# Mutating a nanobody against At5g57860

The target is At5g57860, from Streptophytina.

Target sequence: MAMYIRVKRMKTTYFIQCDPTETVLDVKQKLFALIEQPVNNQRLVLMSTEEVLEDSKSLADQKVENDAVVALTLKKDDNEFEDVNIAQPTDFSLS

Starting nanobody, numbered sequentially rather than by an antibody scheme: QVKLEESGGGLVQAGGSLRLSCAASGRSLSDYSVGWFRQTPGKERELVAAINPDGSYIHYADSVKGRFTISRDNAKSTVYLQMNSLKPEDTAVYYCAAALWNTLIIYWGPGTQVTVSS

Every structure and effect on binding here is a computed prediction, presumably a reasonable guess, and none is measured.

## CDR loops along the target's strands

The first mutant carries L100N in CDR3, where the binder's L100 makes a backbone hydrogen bond to target K8. Built from the starting design, it is predicted to be a much weaker binder. It has no reliable docked position. Asparagine can make the same backbone bond, so the contacts do not explain the loss; leucine may help shape the loop.

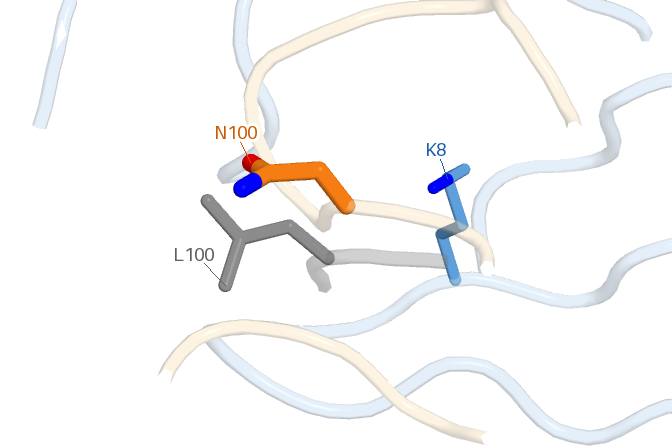
L100N beside target K8, with the old side chain in gray, the new one in orange and the target in blue. Here and below, any dashes link polar atoms that lie close in one sampled model; the description keeps to bonds found in a majority of the models.

R27K and S33V come together in CDR1. Binder R27 has no lasting contact, while S33 lies against target T13 and hydrogen-bonds to its backbone. If both mutations are made, binding is likely to be far poorer. The complex becomes uncertain. Losing the serine hydroxyl is a plausible cause, though R27K may contribute.

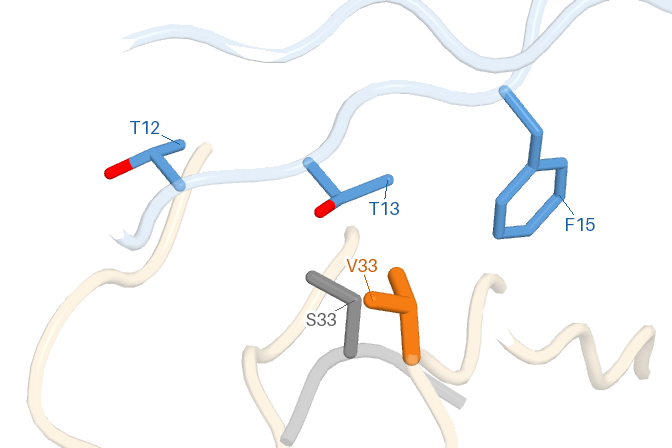
S33V near target T12, T13 and F15.

T103S and I106A trim two CDR3 side chains. Binder T103 bonds through its backbone to target K8, and I106 rests on target R6 and F15. If the binder undergoes both, its complex is expected to form less readily. No clear binding mode emerges. Alanine probably leaves F15 less covered, but the two effects cannot be separated.

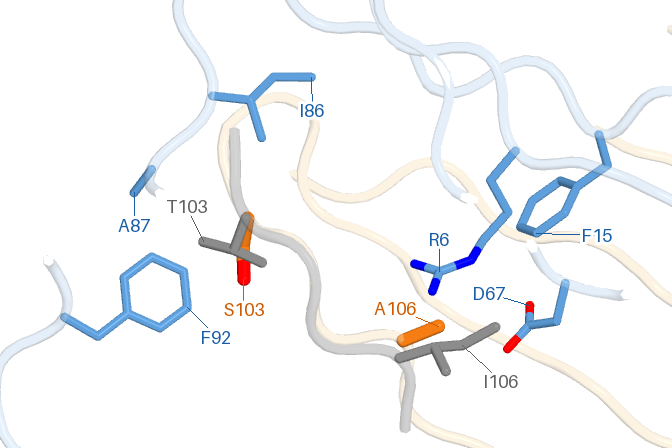
T103S and I106A among target R6, F15, D67, I86, A87 and F92.

Y57M and W101S remove two aromatic side chains. Y57, in CDR2, touches target Y14 and L34; W101, in CDR3, spreads over target M10, K11, T12 and N85. With these mutations, the binder likely ranks far below the running best, still the starting design. Its placement is unresolved, perhaps because two broad packing surfaces disappear at once.

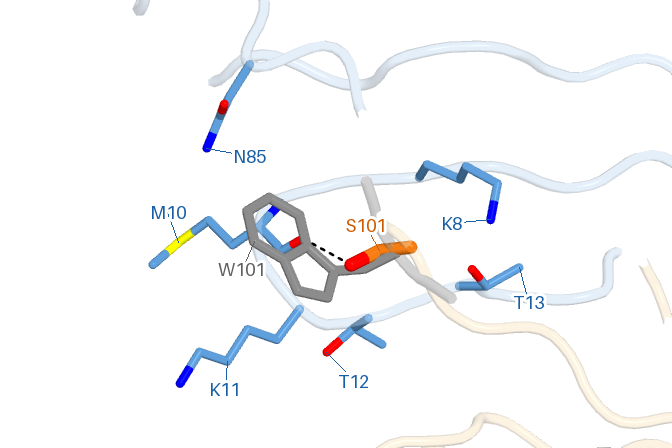
W101S near target K8, M10, K11, T12, T13 and N85.

## CDR2 and CDR3 at the flanks of the site

The next mutant pairs H59D in CDR2 with L104F in CDR3. Binder H59 only grazes target F15. L104 makes a backbone hydrogen bond to target R6 and sits against target M47, V69 and P89. Compared with the running best, this mutant is predicted to be the stronger binder, and both mutations are carried forward.

D59 now touches target L34. F104 keeps the leucine's contacts and adds target I86, A87 and Q88. The larger ring plausibly fills this mostly nonpolar patch better, although neither mutation can be credited alone.

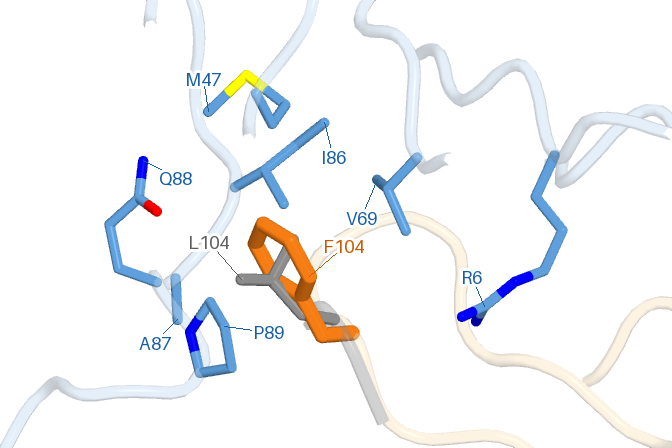
L104F among target R6, M47, V69 and I86 through P89.

S56I and I105Q alter peripheral residues: S56 in CDR2 makes no consistent contact, and I105 in CDR3 just brushes target R6. If they are made, binding is likely to be poorer. Neither position engages the target any more than before, while binder Y57 gains a contact with target I35. These contacts do not account for the decline.

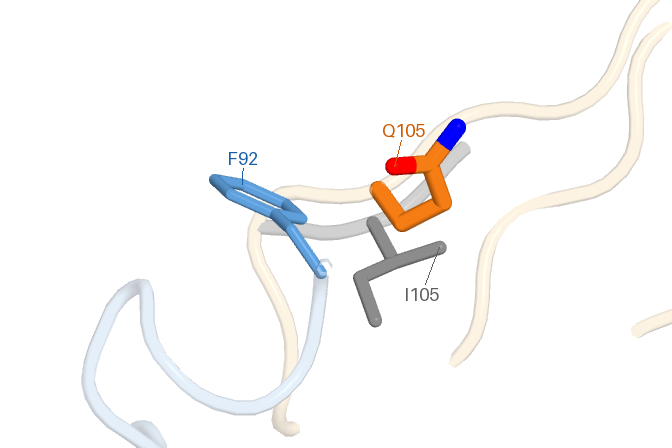
I105Q with target F92.

Y57R replaces the CDR2 tyrosine that lies on target Y14 and L34. If the binder undergoes this mutation, the complex is predicted to form much less readily. The mutant cannot be placed with confidence. A flexible, charged side chain is probably a poor substitute for a ring on this hydrophobic surface.

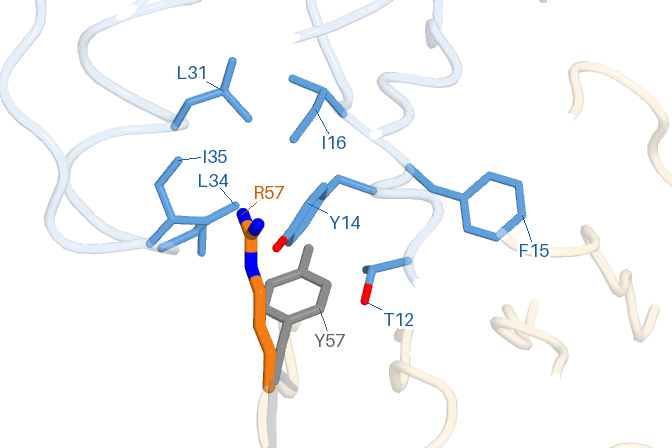
Y57R laid onto the earlier design's pose, near target T12, Y14, F15, I16, L31, L34 and I35.

P53A and D59E both fall in CDR2, where P53 touches target T12 and D59 touches target L34. With this pair, the binder likely ranks well below the running best. No dependable complex results. Removing proline may loosen the loop, or the longer acid may fit badly beside L34.

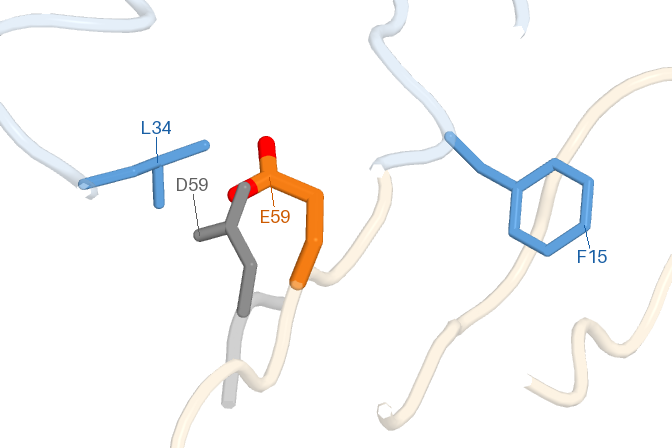
D59E near target F15 and L34.

## The base of CDR3 and neighboring CDR2

A99I enlarges a small CDR3 residue that rests on target T13. Built from the running best, the mutant is predicted to be much the weaker binder. Its docking is uncertain. The site may not tolerate a bulky, branched hydrocarbon so close to the target's polar side chains.

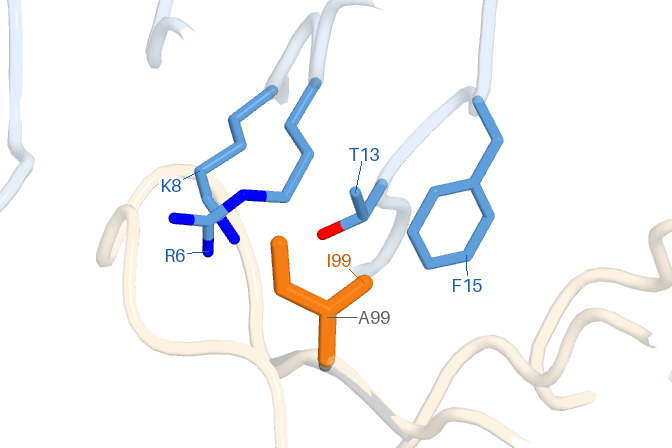
A99I laid onto the earlier design's pose, facing target R6, K8, T13 and F15.

D59V changes only the CDR2 aspartate that touches target L34. If it is made, binding is likely to be poorer. Valine loses L34 and only skims target F15, so a nonpolar neighbor does not guarantee that a nonpolar replacement will pack. Aspartate is favored over valine, but its advantage over the original histidine remains untested.

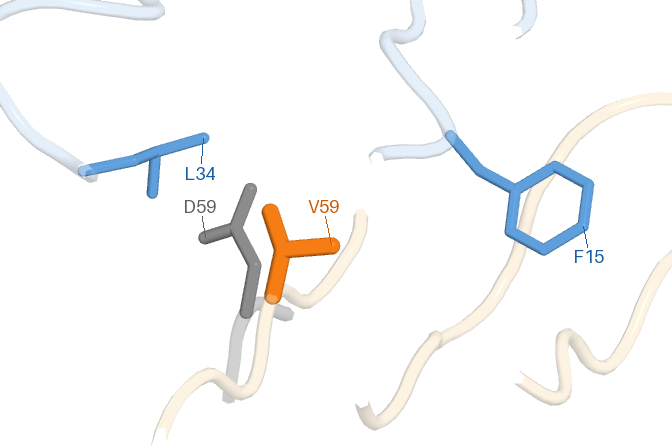
D59V near target F15 and L34.

P53E puts an acid in place of the CDR2 proline on target T12. If the binder undergoes it, the complex is expected to form less readily. E53 hydrogen-bonds to the backbone of target T13, but binder W101 gives up target M10, T12 and N85 and picks up only A87. The new bond apparently fails to pay for the disturbed packing, and the loop may also miss proline's rigidity.

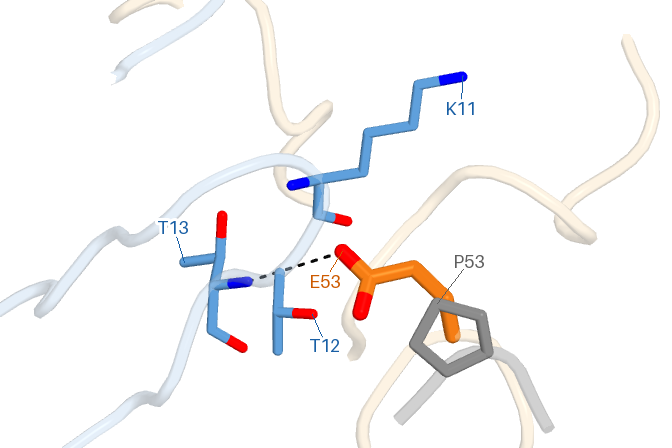
P53E beside target K11, T12 and T13.

A99D returns to the CDR3 alanine on target T13. With this mutation, the binder likely ranks above the running best, and D99 is carried forward alongside D59 and F104.

The aspartate forms salt bridges with target R6 and K8, hydrogen-bonds to T13, and nestles against T13 and F15. Binder Y57 also gains target T12. A short acid seems to match the two positive charges here, offering partners that neither alanine nor isoleucine can supply.

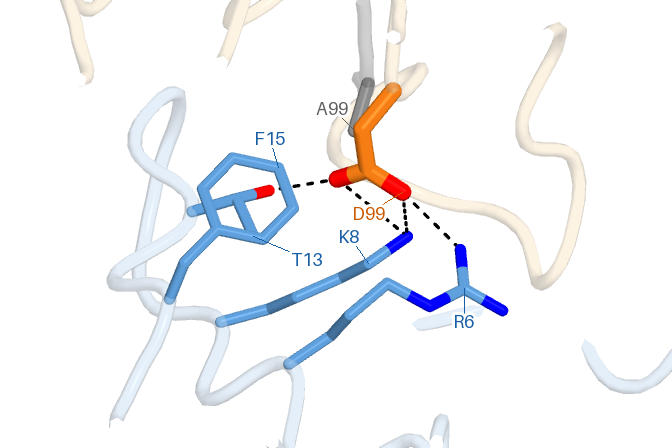
A99D facing target R6, K8, T13 and F15.

## The CDR3 loop and its surroundings

N102D and F104P change the middle of CDR3. Binder N102 shares a backbone-to-backbone hydrogen bond with target A87. F104 bonds through its backbone to target R6 and covers target M47, V69 and I86 through P89. Against the running best, this mutant is predicted to be the weaker binder.

D102 loses the hydrogen bond and makes only glancing contact with I86 and A87. P104 keeps the bond to R6 but none of the packing. Both losses probably loosen the grip on the target's C-terminal loop.

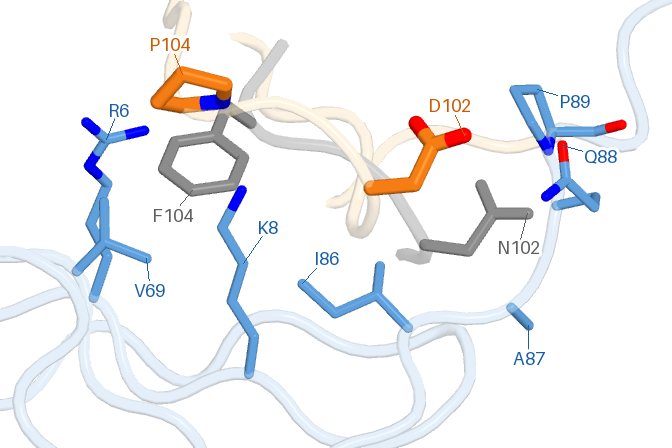
F104P and N102D near target R6, K8, V69 and I86 through P89.

D99T is combined with T103R. Binder D99 pairs with target R6 and K8 and contacts T13 and F15, while the backbone of T103 bonds to K8. If both mutations are made, binding is likely to be far poorer. No settled arrangement is found. Threonine cannot form the salt bridges, and arginine adds positive charge near a basic patch; either could be responsible.

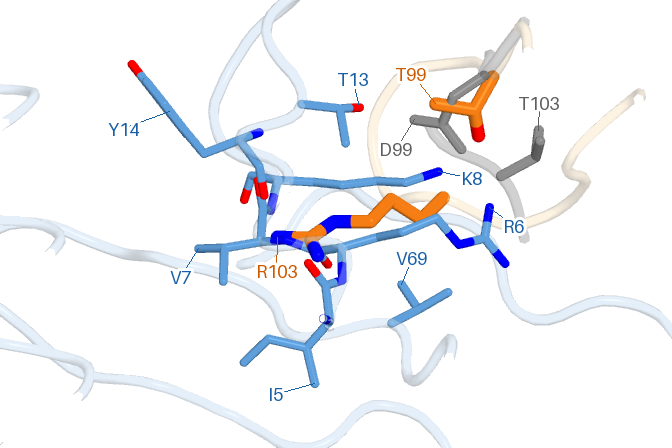
D99T and T103R laid onto the earlier design's pose, near target R6, K8, T13 and V69.

D99L alone replaces the aspartate that bridges target R6 and K8. If the binder undergoes it, the complex is predicted to form far less readily. The mutant has no trustworthy position on the target. Together with A99I, this suggests that a large nonpolar side chain crowds the two charges without compensating them.

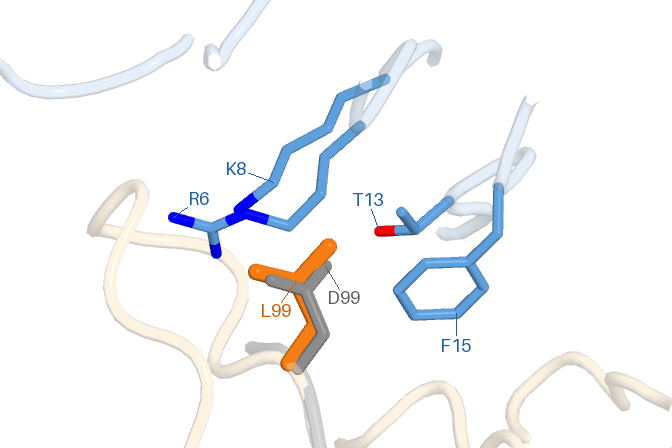
D99L laid onto the earlier design's pose, facing target R6, K8, T13 and F15.

S33K and I106L alter the CDR1 serine bonded to the backbone of target T13 and the CDR3 isoleucine on target R6 and F15. With them, the binder likely ranks far below the running best. The binding mode is undefined. Lysine may be too long for the serine's place, although leucine's different branching could also matter.

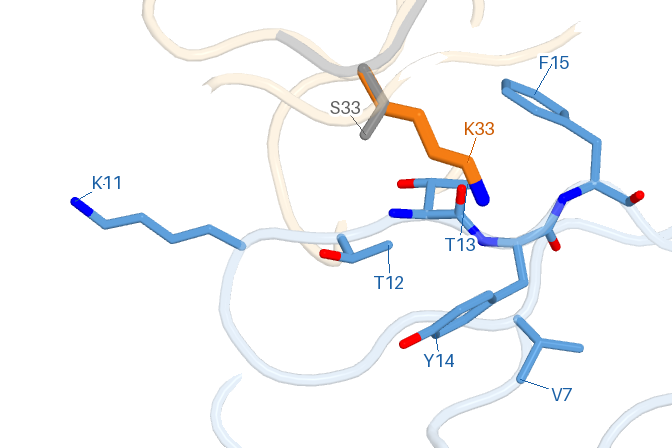
S33K laid onto the earlier design's pose, beside target V7 and K11 through F15.

N52P accompanies I106F. In CDR2, N52 touches and hydrogen-bonds to target T12; I106 again starts on target R6 and F15. Built from the running best, this mutant is predicted to be a much weaker binder. It yields no convincing complex. Proline removes the side-chain amide and constrains the loop, while phenylalanine may overfill its space; their shares are unknown.

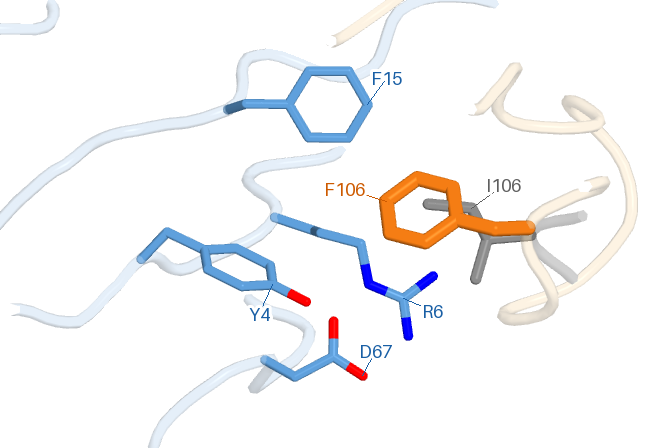
I106F near target Y4, R6, F15 and D67.

I106W puts a still larger ring where the binder's isoleucine meets target R6 and F15. If it is made, binding is likely to be far poorer.

W106 retains both contacts and hydrogen-bonds to target D67, but the nanobody shifts. Binder S33 leaves target T13, losing its hydrogen bond, and moves onto F15, which binder F37 no longer touches. Binder L47 reaches target Y4, and Y57 bonds to the backbone of F15. The indole seems to gain its local bond by displacing a better overall fit.

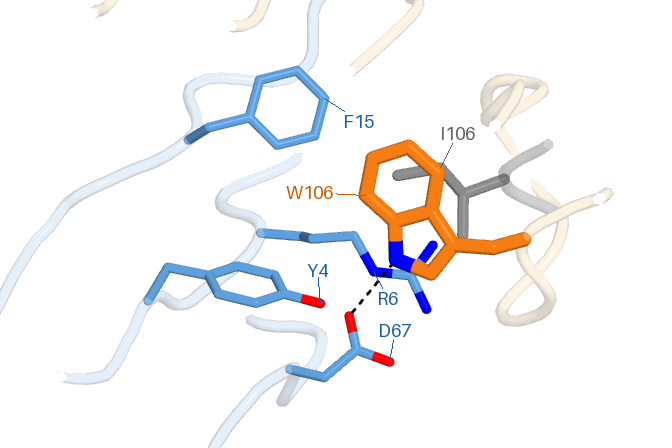
I106W near target Y4, R6, F15 and D67.

## What the target wants from a binder

The best design carries H59D, A99D and L104F. It is predicted to bind far better than the starting nanobody, with moderate confidence in the modelled interface.

Its sequence: QVKLEESGGGLVQAGGSLRLSCAASGRSLSDYSVGWFRQTPGKERELVAAINPDGSYIDYADSVKGRFTISRDNAKSTVYLQMNSLKPEDTAVYYCAADLWNTFIIYWGPGTQVTVSS

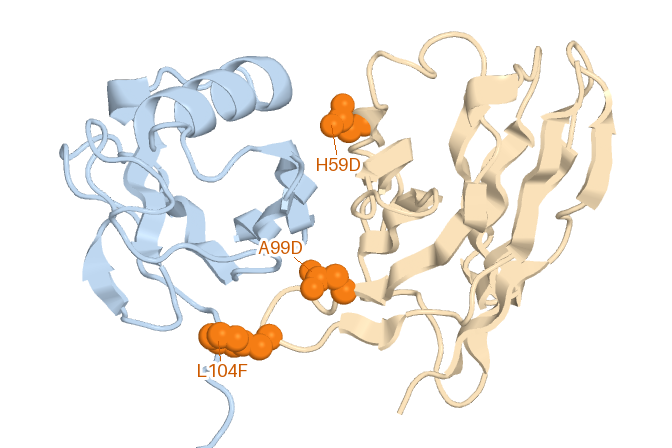
The whole final complex, with the target in pale blue, the binder in pale orange and the side chains that differ from the start as orange spheres.

The predictions most clearly favor a short acid at binder position 99, facing target R6, K8 and T13. They also favor phenylalanine at 104 against target M47, V69 and I86 through P89, and aspartate at 59. Those two arrived together, however, and D59 has no steady contact in the final complex.

CDR3 holds on through backbone hydrogen bonds from L100 and T103 to target K8, from F104 to R6 and from N102 to A87, so its shape probably matters as much as its side chains. Target F15 is covered by binder F37, L47, A50 and I106, with isoleucine preferred among the residues tried at 106. The predictions support keeping aromatic Y57 on target Y14, leucine at 100 and proline at 53. Small polar S33 at target T13, N52 at T12 and aromatic W101 on M10 and K11 also look worth keeping, though each was changed only in a pair.

The predictions disfavor bulky hydrophobic residues at 99, arginine at 57 and tryptophan at 106, and warn against gaining one hydrogen bond at the expense of established packing.